# Replacing residues in an antibody against a bacterial methyltransferase-domain protein

A tryptophan set in a helix, with its broad indole ring, is the most distinctive residue of this site. The target is a bacterial methylated-DNA-[protein]-cysteine S-methyltransferase DNA binding domain-containing protein, and the binder is an antibody Fv. All structures and binding outcomes here are computed by a predictive model, not measured.

Target sequence: MAPDRHQAIIDAIRDIPEGFVRTYGDVSPGAPRLSARLLATGQVPDGLPWWRVVRADGSLAVGEEQRQRLWAEGVPFKGNKVDLEIARIPHEP

Starting design: VH: QVQLQQSGPRLVRPSQTLSLTCAISGDSSSIRRHSWSWIRQSPSRGLEWLGRTYFSSRWRNDYAVSVKSRITVNPDTSRNQFTLQLNSVTPEDTALYYCARKHKTKPELDIWGQGTLVTVSS VL: QSALTQPASVSGSPGQSITISCTGTSSDIGGFDFVSWYQQHPDKAPKVLLYEVSKRPSGVSSRFSGSKSGNTASLTISGLQAEDQADYHCSSPARGGKFVFGGGTKLTVL

A model of the two together, with the target as the first chain:
């Protein structure tokens, strides 16, 4: 993957304000597995708000810690999934 | 190591603006990488979080509901500091004011300034 | 007003163990594993004593320990020493984007 694509994913995650989320596809258009791989392997800067990235259906890939962080930020939920209608900010290409 | 040094007036008249500064030393690159809060402490209310500033593509703020209409927290990256302004103060705003840094990935406040006792009185 | 309830004061003698409670609700202590404790000596700023319920920063004595059960977090100080005389504050994130503190506990060492 080109370095500018890697940095673009990082910037899209960094830009998520508290109280909102993006999906893996939002932060990596056309390649949602790439953003998931970067977060899972820790190939991201310290302090990046990784917990604000959720699955396309609003479910959480990282268990209870991610949920607690999103709750602390006031992110709304429908059951065990983030309410994407309210909380999602899609990344524009 | 990072330290927070507070400055500002200790006596403010009712209806005036309380202004405090928190200077960050020991790591000039950290201002964009943390959340920076103001907290106050009084005998009647204990510790009370007032608000914060943090950088996420731009500088953003969150404020406690109780002071939201009167508070401003601003970064000053060129001086490596951030400020509190609280407008239209009353004697109820008399308190010991602290600035604090939030841990990068945890919701705890890991570094605190020395505190500034501000008295609001005629 | 404080959202977390702590006893106003606790006392003990040197060498004893004491426990300070911090009680909240399912919306804060009960829902989060991010309880912190701060130690505050007279005329000093609070310092982090424990984080994530029971973890100690570097340099904090193992005499300080923490636990949580349901909506109540506890700080235990074993082998009480004169320098432990201070105020102790608990904190937690809360649901709805809030951060809350306890009212504080004054520990007196007799």
């Amino acid at each position: 993957m080109a370095p500018d694509r890697h940095q673009a994913i990082i910037d899209a995650i960094r830009d998520i304000p508290e109280g909102f989320v993006r999906t893996y596809g939002d932060v990596s258009p056309g390649a949602p597995r790439l953003s998931a791989r970067l977060l899972a392997t820790g190939q991201v800067p310290d302090g990046l708000p990784w917990w604000r990235v959720v699955r396309a259906d609003g479910s959480l890939a990282v268990g209870e810690e991610q949920r607690q962080r999103l709750w602390a930020e006031g992110v709304p939920f429908k059951g065990n999934k983030v309410d994407l209608e309210i909380a999602r900010i899609p990344h524009e290409p | 190591q990072v330290q927070l040094q507070q400055s500002g007036p200790r006596l403010v008249r009712p209806s005036q603006t309380l202004s405090l500064t928190c200077a960050i030393s020991g790591d000039s690159s950290s201002i964009r990488r943390h959340s920076w809060s103001w907290i106050r402490q009084s005998p009647s209310r204990g510790l009370e979080w007032l608000g914060r500033t943090y950088f996420s593509s731009r500088w953003r703020n969150d404020y406690a509901v109780s002071v939201k209409s009167r508070i401003t927290v601003n970064p000053d990256t060129s001086r490596n500091q951030f400020t509190l302004q609280l407008n239209s103060v009353t004697p109820e705003d008399t308190a010991l004011y602290y600035c604090a840094r939030k841990h990068k990935t945890k919701p705890e406040l890991d570094i605190w300034g020395q505190g500034t006792l501000v008295t609001v009185s005629s | 007003q404080s959202a977390l309830t702590q006893p106003a004061s606790v006392s003990g003698s040197p060498g004893q163990s004491i426990t300070i409670s911090c009680t909240g609700t399912s919306s804060d202590i009960g829902g989060f594993d991010f309880v912190s404790w701060y130690q505050q000596h007279p005329d000093k700023a609070p310092k982090v004593l424990l984080y994530e319920v029971s973890k100690r920063p570097s340099g904090v004595s193992s005499r300080f320990s923490g636990s949580k059960s349901g909506n109540t977090a506890s700080l235990t100080i074993s082998g009480l020493q004169a320098e432990d005389q201070a105020d102790y504050h608990c904190s937690s994130p809360a649901r709805g984007g809030k951060f809350v503190f306890g009212g504080g506990t004054k520990l007196t060492v007799l």

Numbering is sequential along each chain. At the start, heavy-chain CDR-H2 faces the target loop around Glu18, while light-chain CDR-L1 and CDR-L3 face the target helix bearing Gln68, Arg69, Trp71 and Ala72. Each trial modifies the running best and is compared with it. Replacements carry forward only where stated.

## Trial 1: Leucine in place of heavy-chain Arg52 and Arg60

What happens when two CDR-H2 arginines become hydrophobic?

Result: Computed binding goes down sharply. Heavy-chain Arg52 forms a salt bridge with target Glu18, and heavy-chain Arg60 rests on target Pro17. With the leucines, the model cannot place the antibody reliably. Leucine cannot pair with a carboxylate, a plausible cost, but the two replacements are not separated.

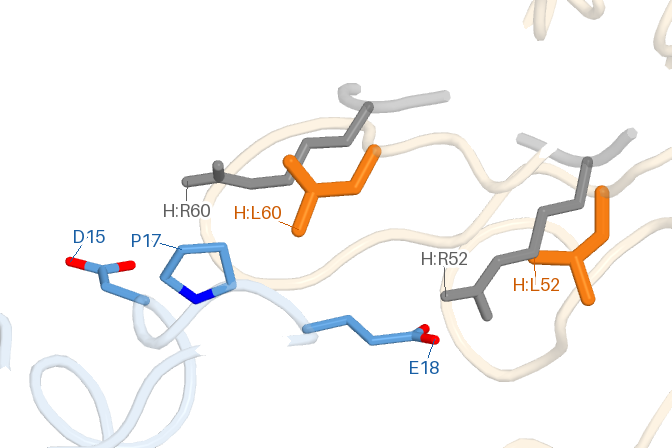
Leucine in place of heavy-chain Arg52 and Arg60, overlaid on the earlier pose, with old side chains gray, new ones orange and target Asp15, Pro17 and Glu18 blue. These views use one predicted model apiece and draw its polar contacts as dashes; the discussion ignores those that don't recur across predictions.

## Trial 2: Isoleucine in place of heavy-chain Thr105, threonine in place of light-chain Phe32

How does the design fare with one position less polar and another more so?

Result: It is much less likely to bind, by the model. Beforehand, the heavy-chain Thr105 backbone hydrogen-bonds to target Arg69, and light-chain Phe32 covers target Gln68, Trp71 and Ala72. Afterward the pose is uncertain. Threonine may be too small to stand in for the ring, though either replacement could be responsible.

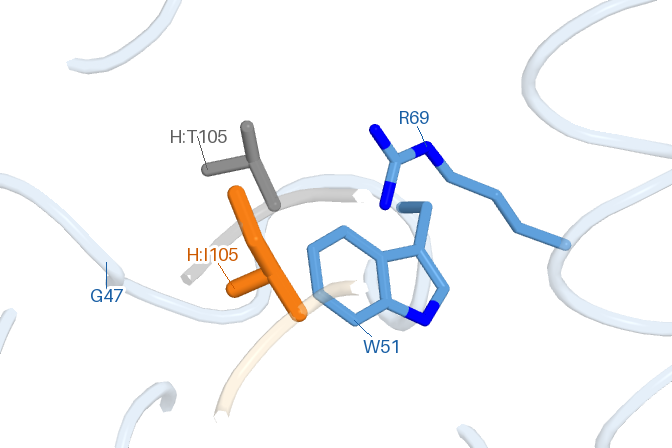
Isoleucine in place of heavy-chain Thr105, with target Gly47, Trp51 and Arg69.

## Trial 3: Glutamate in place of heavy-chain Arg60, tyrosine in place of light-chain Phe34

What follows from reversing a charge and adding a hydroxyl?

Result: The pair is predicted to weaken binding greatly. Heavy-chain Arg60 lies against target Pro17, and light-chain Phe34 against target Glu65, Gln68 and Arg69, whereas the variant has no dependable placement. Repulsion between the new glutamate and target Glu18 is one possibility, and crowding by the hydroxyl is another.

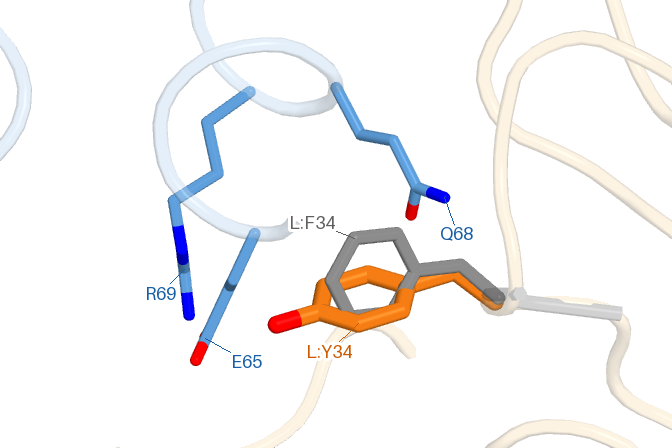
Tyrosine in place of light-chain Phe34, overlaid on the earlier pose, with target Glu65, Gln68 and Arg69.

## Trial 4: Leucine in place of light-chain Ala94

Does a larger side chain at this CDR-L3 position matter?

Result: Computed binding goes up, and the leucine is kept. Both alanine and leucine only graze target Trp71 and Ala72. Elsewhere, heavy-chain Thr105 gains contact with target Gly47. The local contacts do not explain the gain, which may reflect how the loops settle.

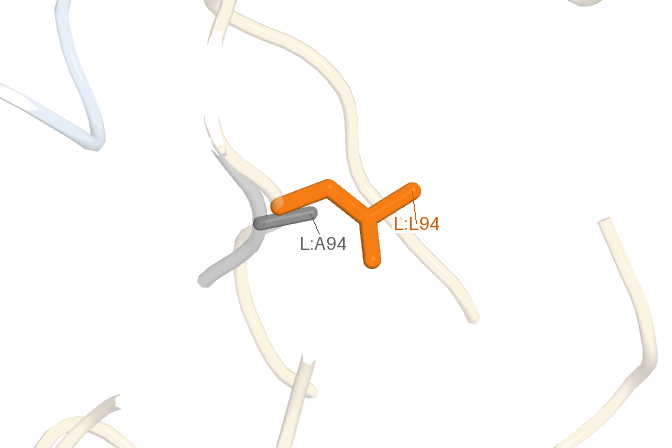
Leucine in place of light-chain Ala94, with no target residue near enough to draw.

## Trial 5: Serine in place of heavy-chain Lys104

What does a short, neutral side chain do here in CDR-H3?

Result: The variant is predicted to bind more tightly and becomes the running best. The lysine pairs with target Asp46 in the starting design, but by now merely brushes target Arg52. Serine hydrogen-bonds to that arginine through its own backbone, while heavy-chain Thr105 leaves target Gly47. A smaller side chain may let the main chain approach more closely.

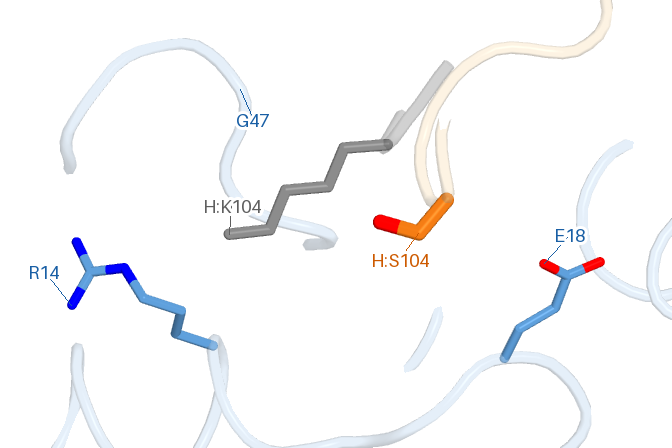
Serine in place of heavy-chain Lys104, with target Arg14, Glu18 and Gly47.

## Trial 6: Isoleucine in place of light-chain Arg95

How does a branched hydrophobe compare with arginine beside target Trp71?

Result: Isoleucine is far inferior by the score. Both residues lie against the tryptophan, so the contacts leave the drop unexplained. Arginine can lay a flat, positive group over an indole ring, an attraction that isoleucine cannot offer and that may matter here.

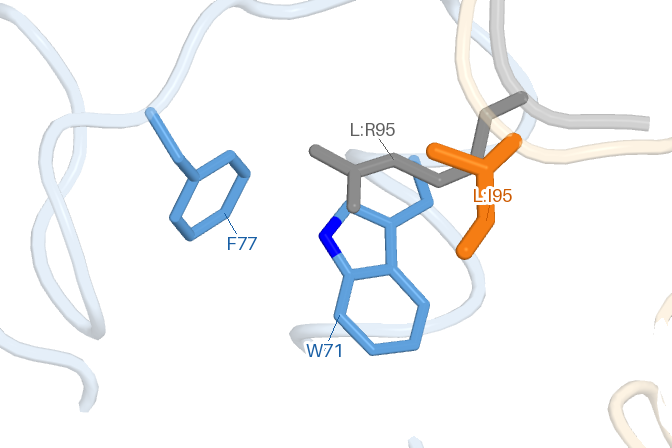
Isoleucine in place of light-chain Arg95, with target Trp71 and Phe77.

## Trial 7: Leucine in place of light-chain Arg95

What if the hydrophobe branches farther from the backbone?

Result: This design is predicted to bind much more weakly. The arginine's contact with target Trp71 gives way to a complex the model cannot settle. Since both isomers fare badly, the loss of arginine's reach or charge seems a likelier cause than the branch point.

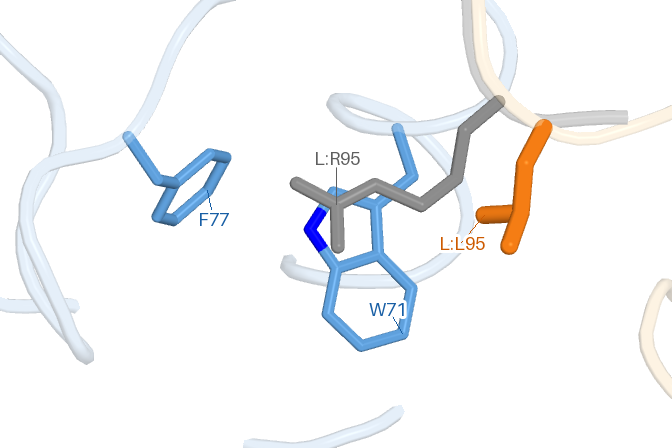
Leucine in place of light-chain Arg95, with target Trp71 and Phe77.

## Trial 8: Isoleucine in place of heavy-chain Ser56

What comes of more nonpolar surface beside target Phe20?

Result: Computed binding goes down steeply. Serine touches target Phe20 and hydrogen-bonds to the backbone of target Glu18. Isoleucine lacks that bond and meets target Gly19, Phe20 and Ile86. Heavy-chain Lys102 also reaches target Glu18, and heavy-chain Arg60 leaves target Phe20. The added bulk may shift the antibody into a poorer fit.

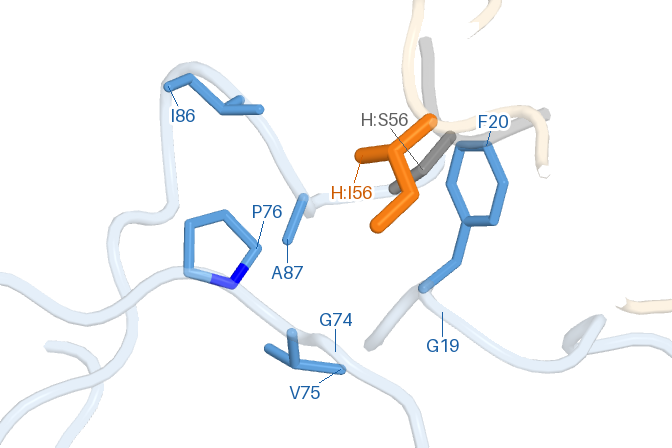
Isoleucine in place of heavy-chain Ser56, with the old binder overlaid on the new pose and target Gly19, Phe20, Gly74, Val75, Pro76, Ile86 and Ala87 drawn.

## Trial 9: Serine in place of light-chain Phe34, tyrosine in place of light-chain Gly97

What happens when CDR-L1 gives up a ring and CDR-L3 acquires one?

Result: By the model, the variant is far less likely to bind. Light-chain Phe34 sits on target Gln68 and Arg69, and light-chain Gly97 shares a main-chain hydrogen bond with target Ala72. No trustworthy pose emerges afterward. Tyrosine may obstruct the close approach that glycine allows, or serine may leave a gap.

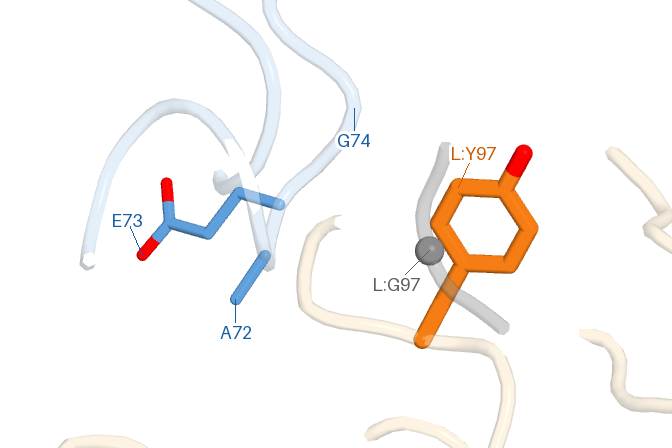
Tyrosine in place of light-chain Gly97, overlaid on the earlier pose, with target Ala72, Glu73 and Gly74.

## Trial 10: Glutamate in place of heavy-chain Thr105, isoleucine in place of light-chain Leu94

How do an added acid and a reshaped hydrophobe fare together?

Result: They are predicted to weaken binding. The threonine now rests on target Trp51, and glutamate keeps that contact while adding target Gly47. Light-chain position 94 still only skims target Trp71 and Ala72. An unpaired charge beside the indole could be costly, but neither replacement is tested alone.

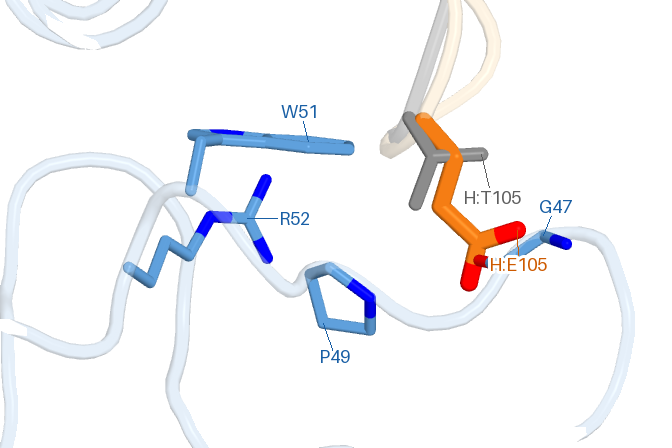
Glutamate in place of heavy-chain Thr105, with target Gly47, Pro49, Trp51 and Arg52.

## Trial 11: Aspartate in place of heavy-chain Ser56

How does a small acid compare with a hydroxyl?

Result: By the score, aspartate is greatly inferior. It touches target Pro17 and Phe20 but lacks serine's bond to the target Glu18 backbone, and light-chain Gly97 loses its bond to target Ala72. With isoleucine also disfavored, this position appears to suit something small and uncharged.

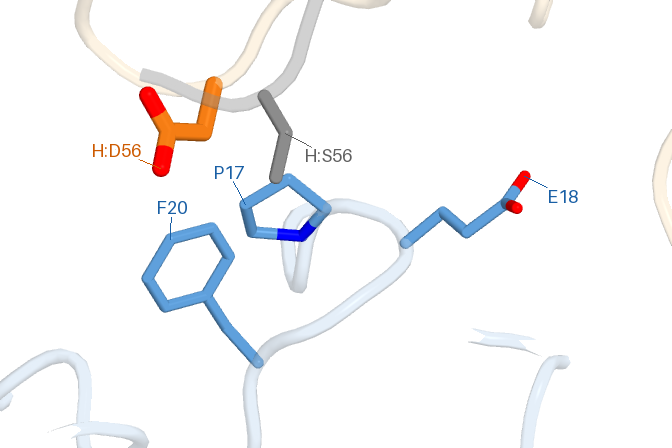
Aspartate in place of heavy-chain Ser56, with target Pro17, Glu18 and Phe20.

## Trial 12: Leucine in place of heavy-chain Tyr54

What does trading a CDR-H2 ring for an aliphatic side chain do?

Result: It is predicted to strengthen binding, and the leucine carries forward. Either residue makes only glancing contact with target Glu18. However, heavy-chain Arg52 gains a hydrogen bond to the target Glu73 backbone, and heavy-chain Lys102 meets target Glu18. The bonds from heavy-chain Ser56 to target Glu18 and from light-chain Gly97 to target Ala72 disappear. Removing the ring may let the interface reseat, and the serine's bond seems dispensable.

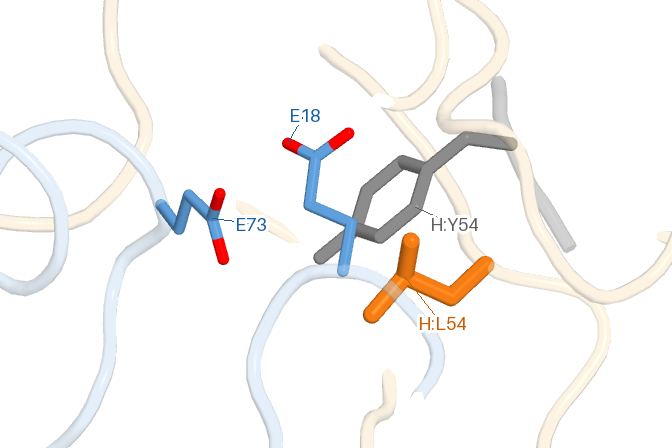
Leucine in place of heavy-chain Tyr54, with target Glu18 and Glu73.

## Trial 13: Phenylalanine in place of heavy-chain Glu108, leucine in place of light-chain Phe34

What if CDR-H3 exchanges an acid for a ring while a CDR-L1 hydrophobe shrinks?

Result: The design is superior by the score, and both replacements are kept. Neither residue at heavy-chain position 108 contacts the target consistently. Light-chain Leu34 retains the ring's contact with target Arg69 but not Gln68, and light-chain Lys55 comes near the similarly charged target Arg69. These contacts do not explain the gain, and neither replacement can take sole credit.

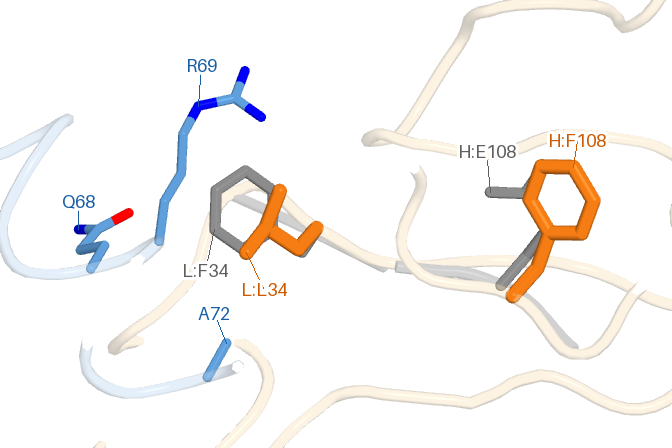
Leucine in place of light-chain Phe34 and phenylalanine in place of heavy-chain Glu108, with target Gln68, Arg69 and Ala72.

## Trial 14: Leucine in place of light-chain Asp33

Does the side chain matter where the backbone makes the bond?

Result: Computed binding goes down. The aspartate's main chain hydrogen-bonds to target Gln68, whereas leucine leans on target Glu65 and Gln68. Light-chain Gly31 also loses its bond to target Gln68, and light-chain Phe32 comes off target Gln68 and Trp71. Aspartate may hold CDR-L1 in a shape that positions its neighbors.

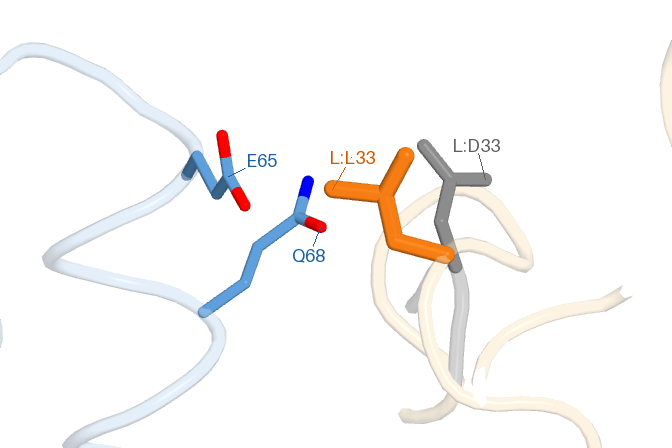
Leucine in place of light-chain Asp33, with target Glu65 and Gln68.

## Trial 15: Aspartate in place of heavy-chain Arg58

What does reversing this CDR-H2 charge do?

Result: Computed binding is essentially unchanged, and the running best keeps arginine. That residue lies on target Phe20 and hydrogen-bonds to the backbones of target Glu85 and Arg88. Aspartate makes no lasting contact, but light-chain Gly97 regains its bond with target Ala72. Either this compensates, or the arginine contributes less than its contacts suggest.

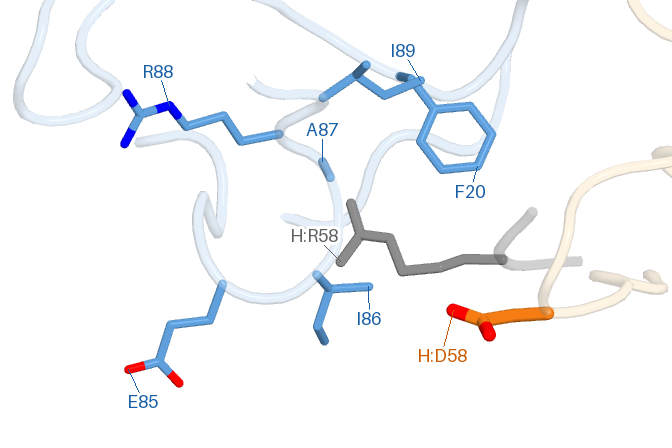
Aspartate in place of heavy-chain Arg58, with target Phe20, Glu85, Ile86, Ala87, Arg88 and Ile89.

## Trial 16: Leucine in place of light-chain Phe32

How does leucine compare with this CDR-L1 ring?

Result: The variant is predicted to bind more weakly. Phenylalanine spans target Gln68, Trp71 and Ala72, while leucine reaches only the glutamine. Light-chain Asp33 loses its bond to target Gln68, although heavy-chain Arg33 gains contact with target Asp15. The ring's breadth probably helps it bridge a turn of the helix.

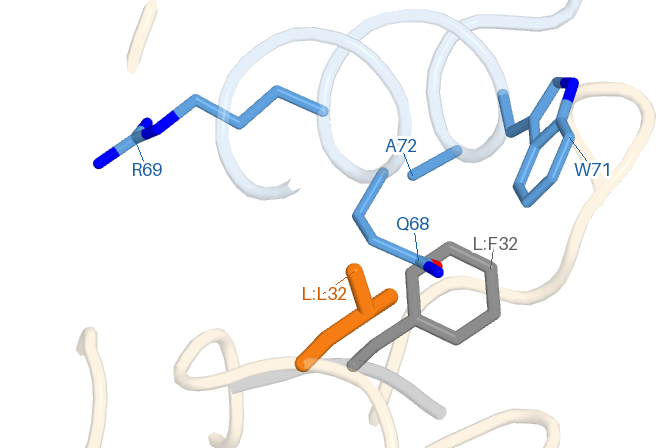
Leucine in place of light-chain Phe32, with target Gln68, Arg69, Trp71 and Ala72.

## Trial 17: Proline in place of light-chain Arg95

What does a more rigid residue do in CDR-L3?

Result: The antibody is less likely to bind, by the model. Arginine rests on target Trp71, which proline scarcely reaches. This fits the inference from isoleucine and leucine that a long, positive side chain suits the indole.

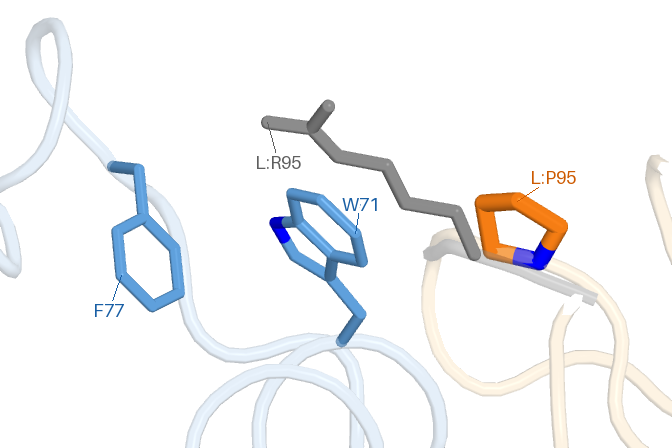
Proline in place of light-chain Arg95, with target Trp71 and Phe77.

## Trial 18: Tyrosine in place of heavy-chain Leu54, phenylalanine in place of light-chain Leu34

What happens when two original rings return?

Result: The combination is predicted to weaken binding greatly. Heavy-chain Leu54 by now contacts target Phe20, whereas tyrosine just grazes target Glu18. Light-chain Phe34 adds target Gln68 to the contact with Arg69, and light-chain Gly97 bonds to target Ala72 again. But heavy-chain Arg52 loses its bond to target Glu73, and heavy-chain Arg58 loses target Phe20 and Arg88. The leucines, taken together, appear to seat CDR-H2 better.

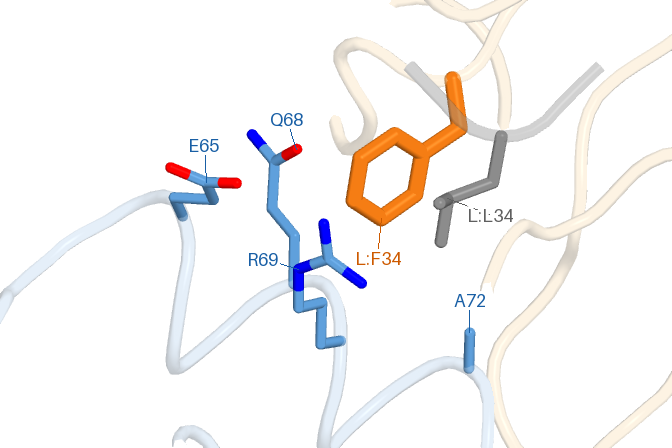
Phenylalanine in place of light-chain Leu34, with target Glu65, Gln68, Arg69 and Ala72.

## The overall best

The design from trial 13 is the overall best, far superior to the start by the score and with a confidently predicted interface. Its heavy chain has leucine in place of Tyr54, serine in place of Lys104 and phenylalanine in place of Glu108. Its light chain has leucine in place of both Phe34 and Ala94.

Final design: VH: QVQLQQSGPRLVRPSQTLSLTCAISGDSSSIRRHSWSWIRQSPSRGLEWLGRTLFSSRWRNDYAVSVKSRITVNPDTSRNQFTLQLNSVTPEDTALYYCARKHSTKPFLDIWGQGTLVTVSS VL: QSALTQPASVSGSPGQSITISCTGTSSDIGGFDLVSWYQQHPDKAPKVLLYEVSKRPSGVSSRFSGSKSGNTASLTISGLQAEDQADYHCSSPLRGGKFVFGGGTKLTVL

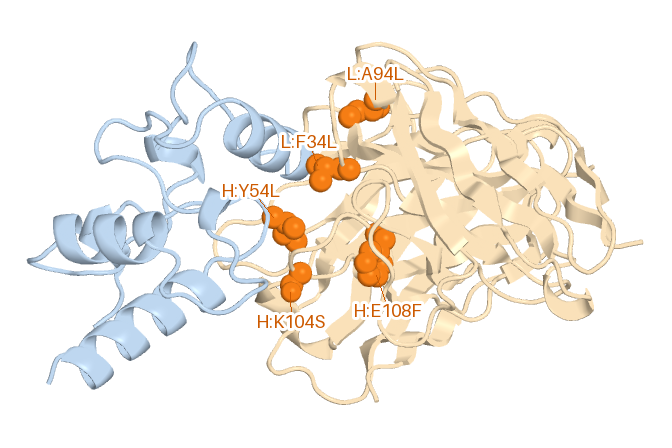
The whole final complex, with the target pale blue, the binder pale orange and side chains that differ from the start as orange spheres.

## What this target wants from a binder

Around the target's acidic residues, the predictions favor positive partners: heavy-chain Arg52 and Lys102 pair with target Glu18, and heavy-chain Arg33 with target Asp15. Beside target Phe20, they favor leucine at heavy-chain 54 and a small, neutral serine at 56. Compact heavy-chain Ser104 and Thr105 suit the patch around target Trp51 and Arg52.

Along the target helix, they favor an aromatic ring at light-chain 32 and arginine at light-chain 95, both against target Trp71. Light-chain Asp33 bonds through its backbone to target Gln68, and light-chain Leu34 and Glu52 meet target Arg69. Leucine is favored over alanine at light-chain 94 despite little direct contact.

The predictions argue against bulk or negative charge at heavy-chain 56, aliphatic replacements at light-chain 32, 33 and 95, and restoring the rings at heavy-chain 54 and light-chain 34 together. Disturbing heavy-chain Arg52, Arg60 or Thr105, or light-chain Gly97, also looks risky, though that evidence comes only from paired replacements.